# Shaping a minibinder for a Bacillus cereus protein

The target is the phage ABA sandwich domain-containing protein from Bacillus cereus.

Target sequence: MKKEKYVWNKEYTWDELNNFEKDELVAIFVMELDSIVGTEPNIEWYYNKYLEGGFHYTTFLPDALTLVRVLTKDNDIQFAVKYNGKEFMCCFHSITKTPIYSCCKTLEEAICLAALRHCKIEI

Starting binder: MESKKLKEAIEEFEDFLEEAKEKDEWDYDNISEEALEIAAKLFKNIIKAANDDDEFVEIRDNGGSGWFSIFLEDIEEFEKKLKK

Backbone model:
């Protein structure tokens, strides 16, 4: 059973976070992993998996693609991406809303930022 | 020529997914790590090929089955679908 969700602190922008901090946000708010906000065993489990190469959403495209799979399982949610030769522009959107694009230099980061914004994290 | 190149990239991705599903390496929430790594590479190839054609790449889940479908749209047509 999922415990009470971690509350996002708006003191930081995306560009002020390092990859580990960005990956933690994704794990908490998109993947809803208890290990980040839970007891010592859950925290230790997450850190051990992270050190082994798991949960690297911002730097490992297969991990970022897991976010796309998870969020688009709802038929009302679609993922769109465009590359302009410099940046990747991504969004997760429904057919009833105007898309809001997240732009990053890497595909992995663009997916992560779009996913967080889809999950209503103001960053 | 670039349209053909993009079409071939999409076909390669879709052919891979079909093959992976036949091998039980891509099924709903149970995707092997190796299959996901290959899919990631093929997907990125599509995105880069679409740049030459000025297209958006859109992914849809076919009825929540975990089977991705790739669609190409320009920005103006995409926005029209969201407005009445």
């Amino acid at each position: 059973m999922k415990k009470e969700k971690y509350v996002w602190n708006k003191e930081y922008t995306w560009d002020e976070l390092n990859n580990f901090e960005k990956d933690e946000l994704v794990a908490i708010f998109v993947m809803e992993l208890d290990s980040i906000v839970g007891t010592e065993p859950n925290i230790e489990w997450y850190y051990n998996k992270y050190l082994e190469g798991g949960f690297h959403y911002t730097t490992f495209l297969p991990d970022a693609l897991t976010l796309v799979r998870v969020l688009t399982k709802d038929n009302d949610i679609q993922f769109a991406v465009k590359y302009n030769g410099k940046e990747f522009m991504c969004c997760f959107h429904s057919i009833t809303k105007t898309p809001i694009y997240s732009c990053c230099k890497t595909l992995e980061e663009a997916i992560c930022l779009a996913a967080l914004r889809h999950c209503k994290i103001e960053i | 020529m670039e349209s053909k190149k993009l079409k071939e990239a999409i076909e390669e991705f879709e052919d891979f997914l079909e093959e992976a599903k036949e091998k039980d390496e891509w099924d709903y929430d149970n995707i092997s790590e190796e299959a996901l790594e290959i899919a990631a590479k093929l997907f990125k190839n599509i995105i880069k090929a679409a740049n030459d054609d000025d297209e958006f790449v859109e992914i849809r889940d076919n009825g929540g089955s975990g089977w991705f479908s790739i669609f190409l749209e320009d920005i103006e047509e995409f926005e029209k679908k969201l407005k009445k």

Every structure and every effect on binding described here is computed rather than measured.

## 1. E37→M + N51→L + I59→V

The binder bearing these mutations is predicted to engage the target far less tightly than the starting design, which remains the working design. Originally, binder E37 rests against target F60 and P62, N51 against target Y83 and N84, and I59 pairs backbones with target F79. The variant cannot be placed reliably, so contacts cannot explain the loss.

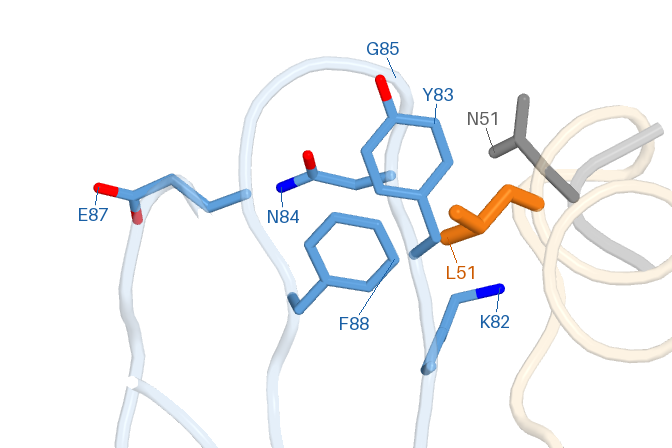
N51→L overlaid on the earlier pose near target Y83 and N84, with the old side chain gray, the new one orange and target residues blue. In every panel, a dashed line is a polar contact in that particular model; the text follows the consensus of the predictions, so the two can differ.

## 2. I31→T + I47→V + K48→R + I59→A

With these mutations, the binder is expected to bind far less tightly. Three binder isoleucines shrink: I31 against target R69, I47 among target V81, Y83, F88 and L107, and I59 against target F79. Binder position 48, beside target Y83, stays positive. Losing so much nonpolar surface may be the problem, but no dependable pose emerges.

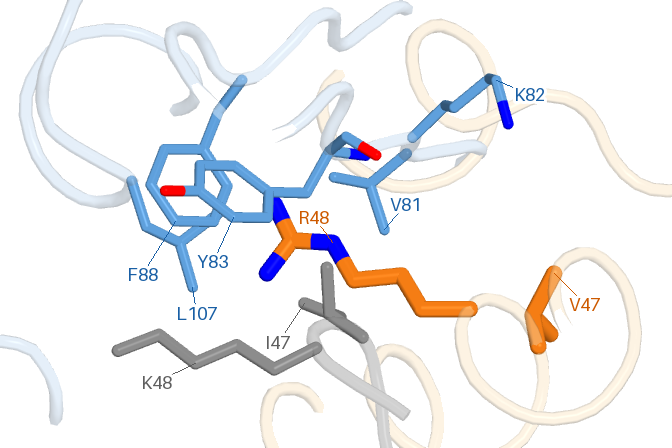
I47→V + K48→R overlaid on the earlier pose near target V81, Y83 and F88.

## 3. F56→W

F56→W is a predicted improvement and joins the working design. On the binder's first strand, F56 lies against target V81, K82, M89 and Y101. Tryptophan keeps the first three and here trades Y101 for A80. Its broader ring probably covers the target's sheet more fully.

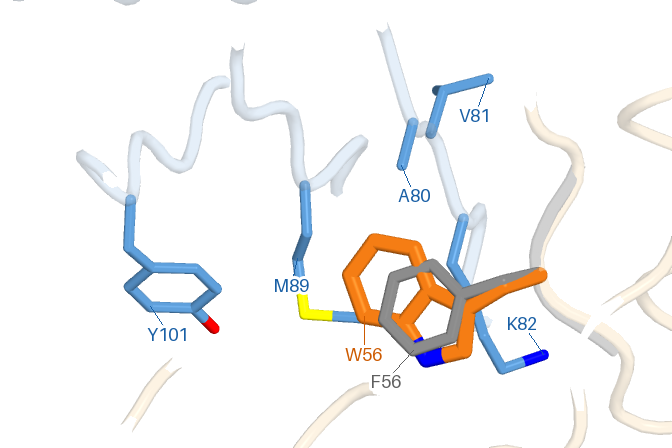
F56→W with target A80, V81, K82, M89 and Y101.

## 4. D61→Q

The binder bearing D61→Q is predicted to engage the target more tightly than the working design, and the mutation is kept. Aspartate, on the first strand, simply leans on target T72. Glutamine adds hydrogen bonds to T72 and the backbone of target R69, plausibly because it reaches farther and can donate hydrogen bonds. Elsewhere, binder E79 gains one to target Y101.

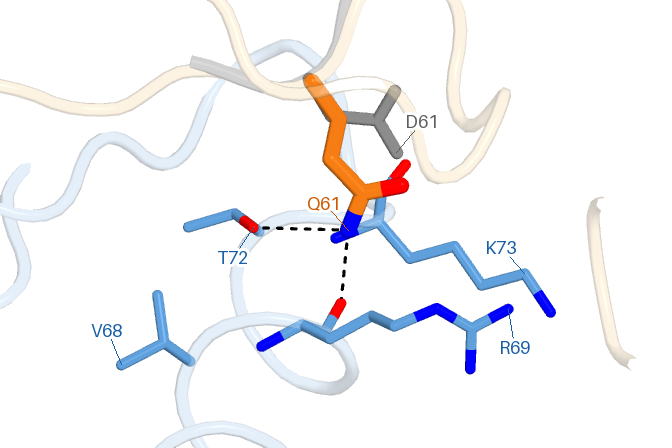
D61→Q with target R69, T72 and K73.

## 5. Y28→P

With Y28→P, the binder is expected to bind less tightly, so tyrosine stays. The backbone of this binder loop residue hydrogen-bonds to target R69, whereas proline only grazes it. Proline restricts backbone shape and may, in this setting, hold the loop out of position.

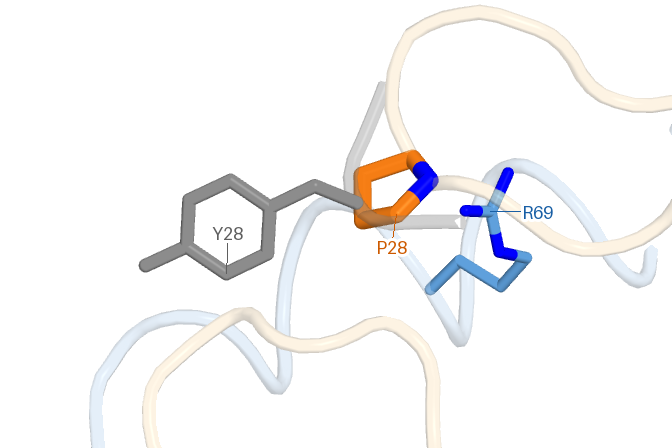
Y28→P beside target R69.

## 6. A39→W + F68→W + E79→N

The prediction for this trio is an impairment. On the binder's second helix, W39 reaches target L65, which alanine hardly met. However, binder position 68 gives up target L65 and R69, and position 79 loses target P99 and its hydrogen bond to Y101. Those losses may outweigh the added packing.

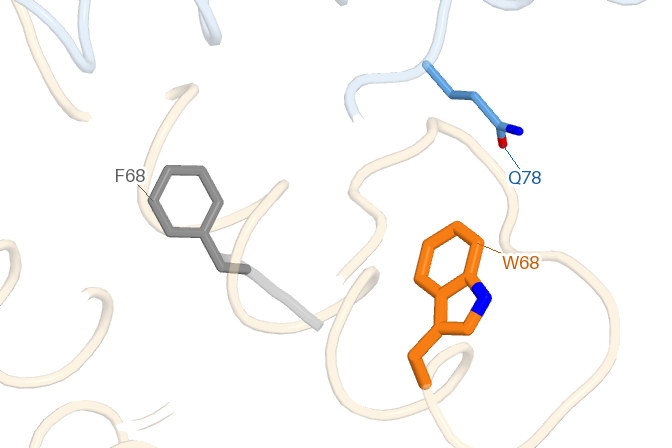
F68→W near target Q78, with the old binder overlaid on the new pose.

## 7. Y28→R + W56→Y + Q61→I + L82→G

This variant is predicted to hold the target far less tightly than the working design. The binder shifts: Y56 sits by target Y83 and N84, away from tryptophan's patch, and I61 swaps glutamine's hydrogen bonds for backbone pairing with target F79. Binder R28 loses the bond to target R69, and G82 lets go of target I95 and T96. No single mutation can be blamed.

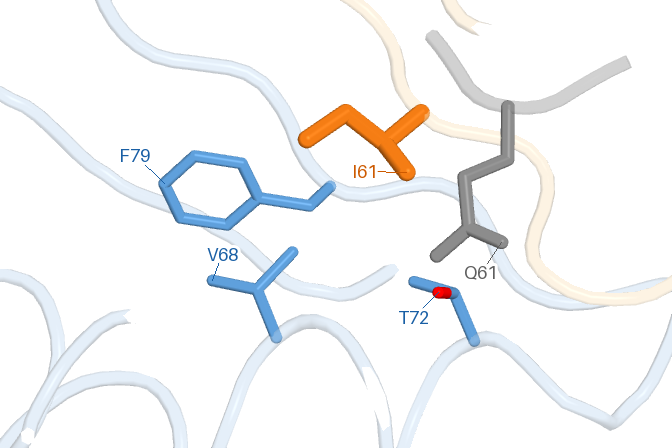
Q61→I near target V68, T72 and F79, with the old binder overlaid on the new pose.

## 8. E55→R + Q61→M + N62→L + G66→I

With these mutations, weaker binding is expected. Binder loop positions 55, 62 and 66 make little or no target contact before or after. Binder M61 lies against target V68 and T72 but lacks glutamine's hydrogen bonds. The missing amide is a plausible cause, though it is not tested alone.

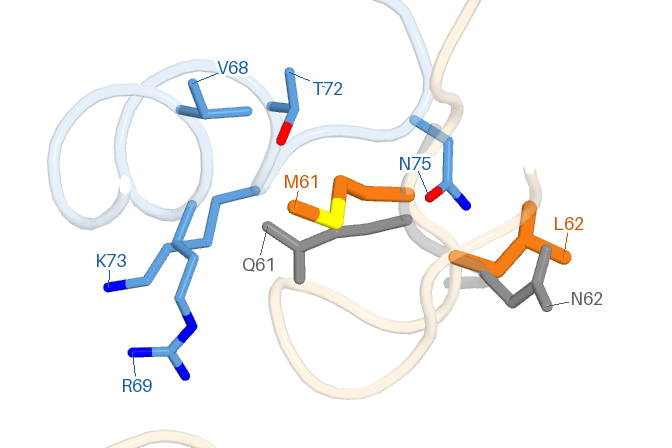
Q61→M + N62→L with target V68, T72 and N75.

## 9. Y28→Q + D29→M + V57→A + I75→F

The forecast for this set is a large impairment. Binder I75, on the third helix, meets target H93, P99 and Y101, but the pose changes and F75 lands on target P62 and L65. Binder positions 28 and 29 lose touch with the target, and A57 no longer pairs backbones with target V81. Alanine can make that bond too, so its loss probably reflects the overall movement.

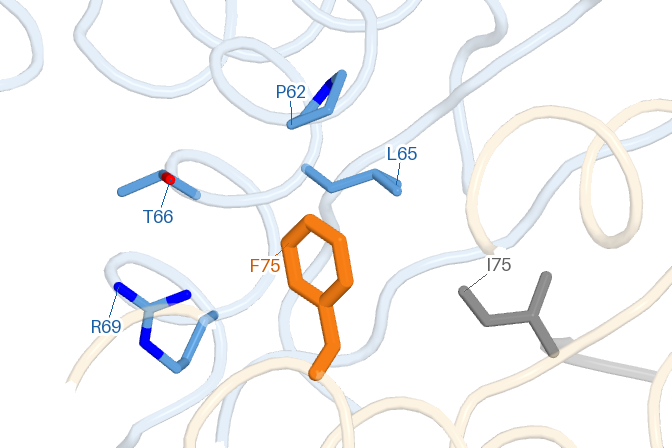
I75→F near target P62 and L65, with the old binder overlaid on the new pose.

## 10. L36→M

The binder bearing L36→M is predicted to engage the target about as tightly as the working design, which keeps leucine. From the second helix, either side chain covers target P62 and L65, suggesting that this nonpolar patch accepts similarly sized hydrophobic residues.

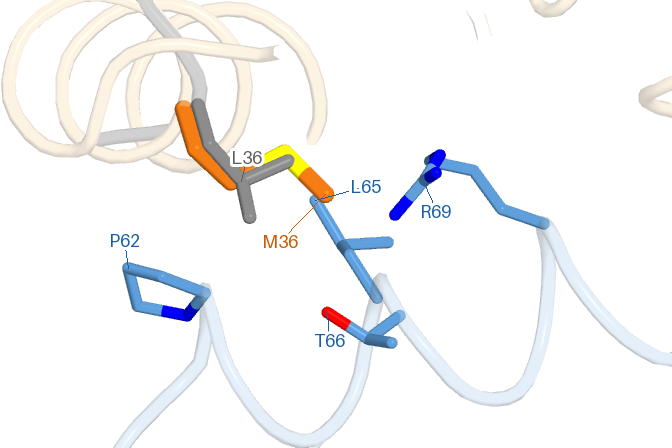
L36→M with target P62 and L65.

## 11. A40→W

With A40→W, the binder is expected to bind far less tightly. Alanine's methyl group sits against target L61 and P62, where the binder's second helix meets a target helix. The variant has no trustworthy pose, but a reasonable inference is that tryptophan has no room there.

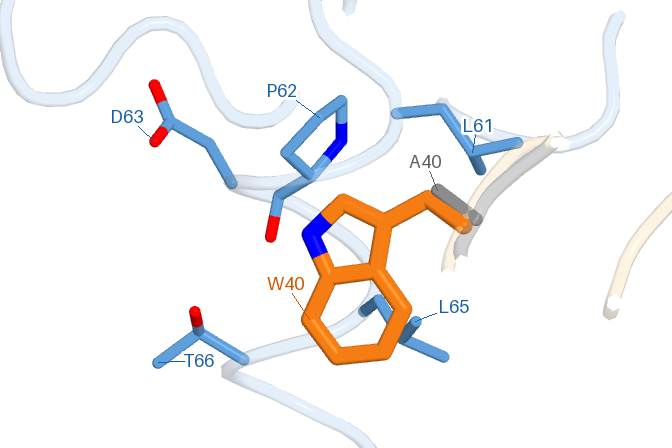
A40→W overlaid on the earlier pose near target L61, P62 and L65.

## 12. D27→T + Y28→P + I47→V + E58→V

This combination is a predicted improvement, and all four mutations enter the working design. Binder T27 gains a backbone hydrogen bond to target R69, and P28 preserves the one tyrosine made. Binder V58 adds target Q78 to its contact with A80. Binder V47 keeps target V81 and F88 but releases L107, which binder F43 picks up.

Y28→P was unfavorable alone, so its company seems to matter. Neighboring T27 may let the loop accommodate proline, although no variant isolates that effect.

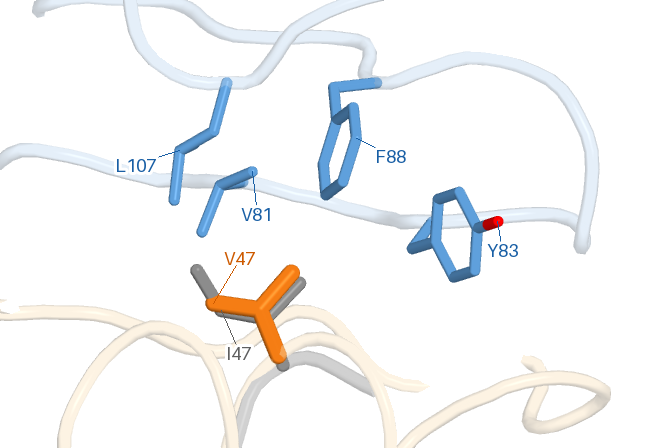
I47→V with target V81, F88 and L107.

## 13. E55→D + I59→V + R60→A + E79→D

This variant is predicted to bind about as tightly as the working design and is not adopted. Binder V59 still pairs with target F79 and position 55 stays peripheral, but A60 loses the hydrogen bond to target Q78. The pose shifts, taking binder D79 from target Y101 to the like-charged D63 and breaking loop contacts with target R69. Despite new contacts with target F60 and F88, the even result is hard to explain.

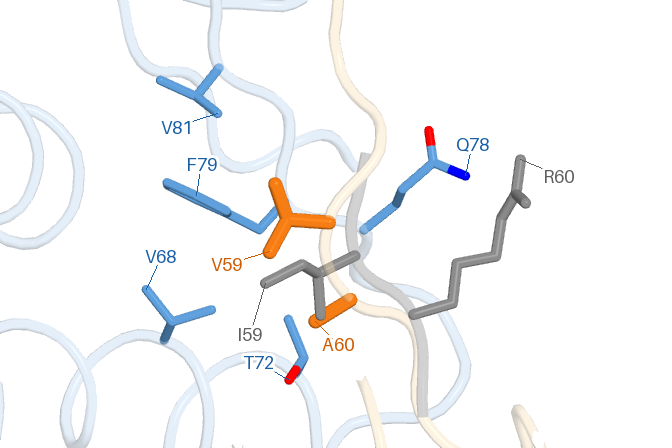
I59→V + R60→A with target V68, Q78 and F79.

## 14. I31→V + K48→L + I75→E

With these mutations, the binder is expected to bind more tightly, and all three are carried forward. Binder L48 adds target F88 to its contact with Y83, a nonpolar match for two aromatic rings. Binder E75 exchanges packing against target Y101 for a salt bridge to target K82. Binder V31 stays against target R69, now joined by binder W26 and G66. Any of these changes could contribute.

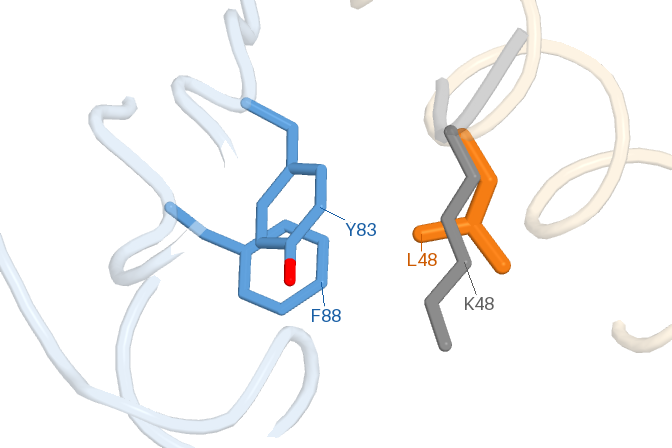
K48→L with target Y83 and F88.

## 15. F43→W + W56→E + I59→L + K84→W

The computed verdict here is an impairment. Binder E56 hydrogen-bonds to target Y101 but abandons V81, K82 and M89. Binder W43 moves from target F79 and L107 to L65 and V81, while binder L59 keeps isoleucine's contacts. The binder's terminal W84 reaches target L65 and R69, and loop residues 26 to 28 lose R69. Both the missing ring at 56 and the detached loop are plausible costs.

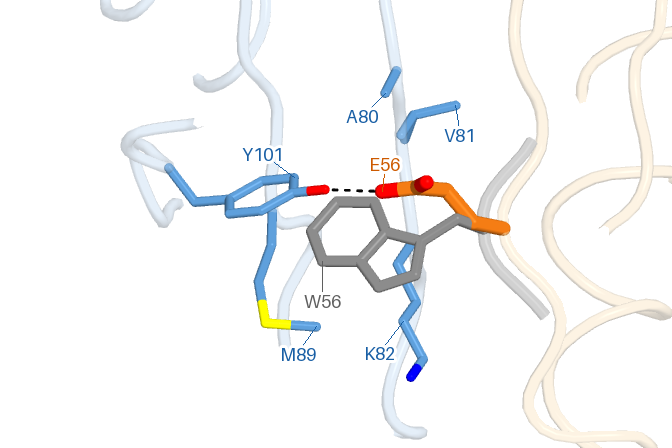
W56→E with target A80, K82, M89 and Y101.

## 16. V31→R + R60→L + K81→A

The binder bearing these mutations is predicted to engage the target less tightly, so the working design stands. Binder R31 puts a positive charge beside target R69, and repulsion may explain the lost loop contacts nearby. The first strand slips by one residue, with binder L60 giving up the hydrogen bond to target Q78 and pairing with target F79. Binder position 81 had little contact to lose.

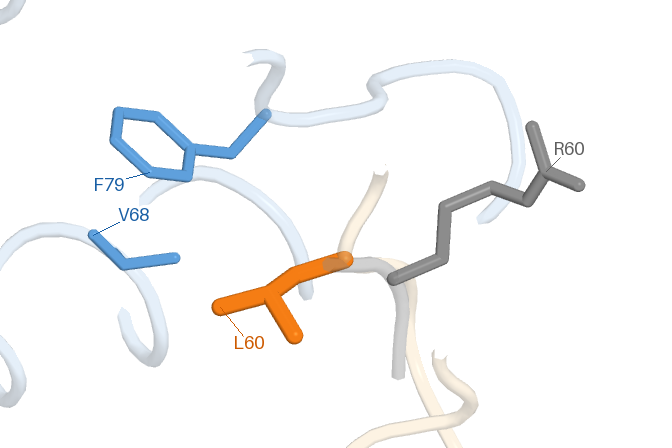
R60→L near target V68 and F79, with the old binder overlaid on the new pose.

## What this target wants from a binder

The best design is variant 14, predicted to bind far better than the start, with a confidently modelled interface. It carries D27→T + Y28→P + I31→V + I47→V + K48→L + F56→W + E58→V + D61→Q + I75→E.

Final binder: MESKKLKEAIEEFEDFLEEAKEKDEWTPDNVSEEALEIAAKLFKNIVLAANDDDEWVVIRQNGGSGWFSIFLEDEEEFEKKLKK

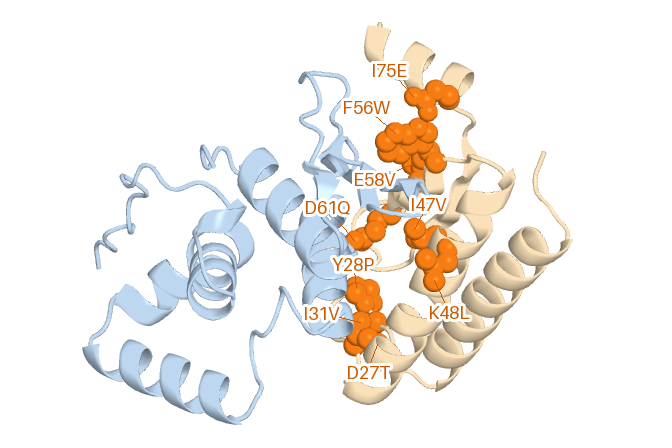
The final complex, with the target pale blue, the binder pale orange and side chains that differ from the start as orange spheres.

The predictions favor a binder strand that pairs backbones with target V81 and F79 through positions 57 and 59. Two side chains on it have the clearest support, each tested alone: a broad tryptophan at 56 over the target's sheet, and a hydrogen-bonding glutamine at 61 beside target R69 and T72.

Along the binder's second helix, they favor leucine or methionine at 36, a small residue at 40, and nonpolar side chains at 43, 47 and 48 facing target F79, V81, Y83 and F88. They also favor a loop that offers backbone hydrogen bonds to target R69 from binder positions 27 and 28, a compact hydrophobic residue at 31, and an acidic residue at 75 for target K82. Apart from 36 and 40, these preferences rest on combined mutations and are less certain.

The predictions argue against bulk at binder position 40. More tentatively, they discourage a positive charge at 31, a nonpolar residue at 61, replacing W56, enlarging F68, or trimming several interface isoleucines at once.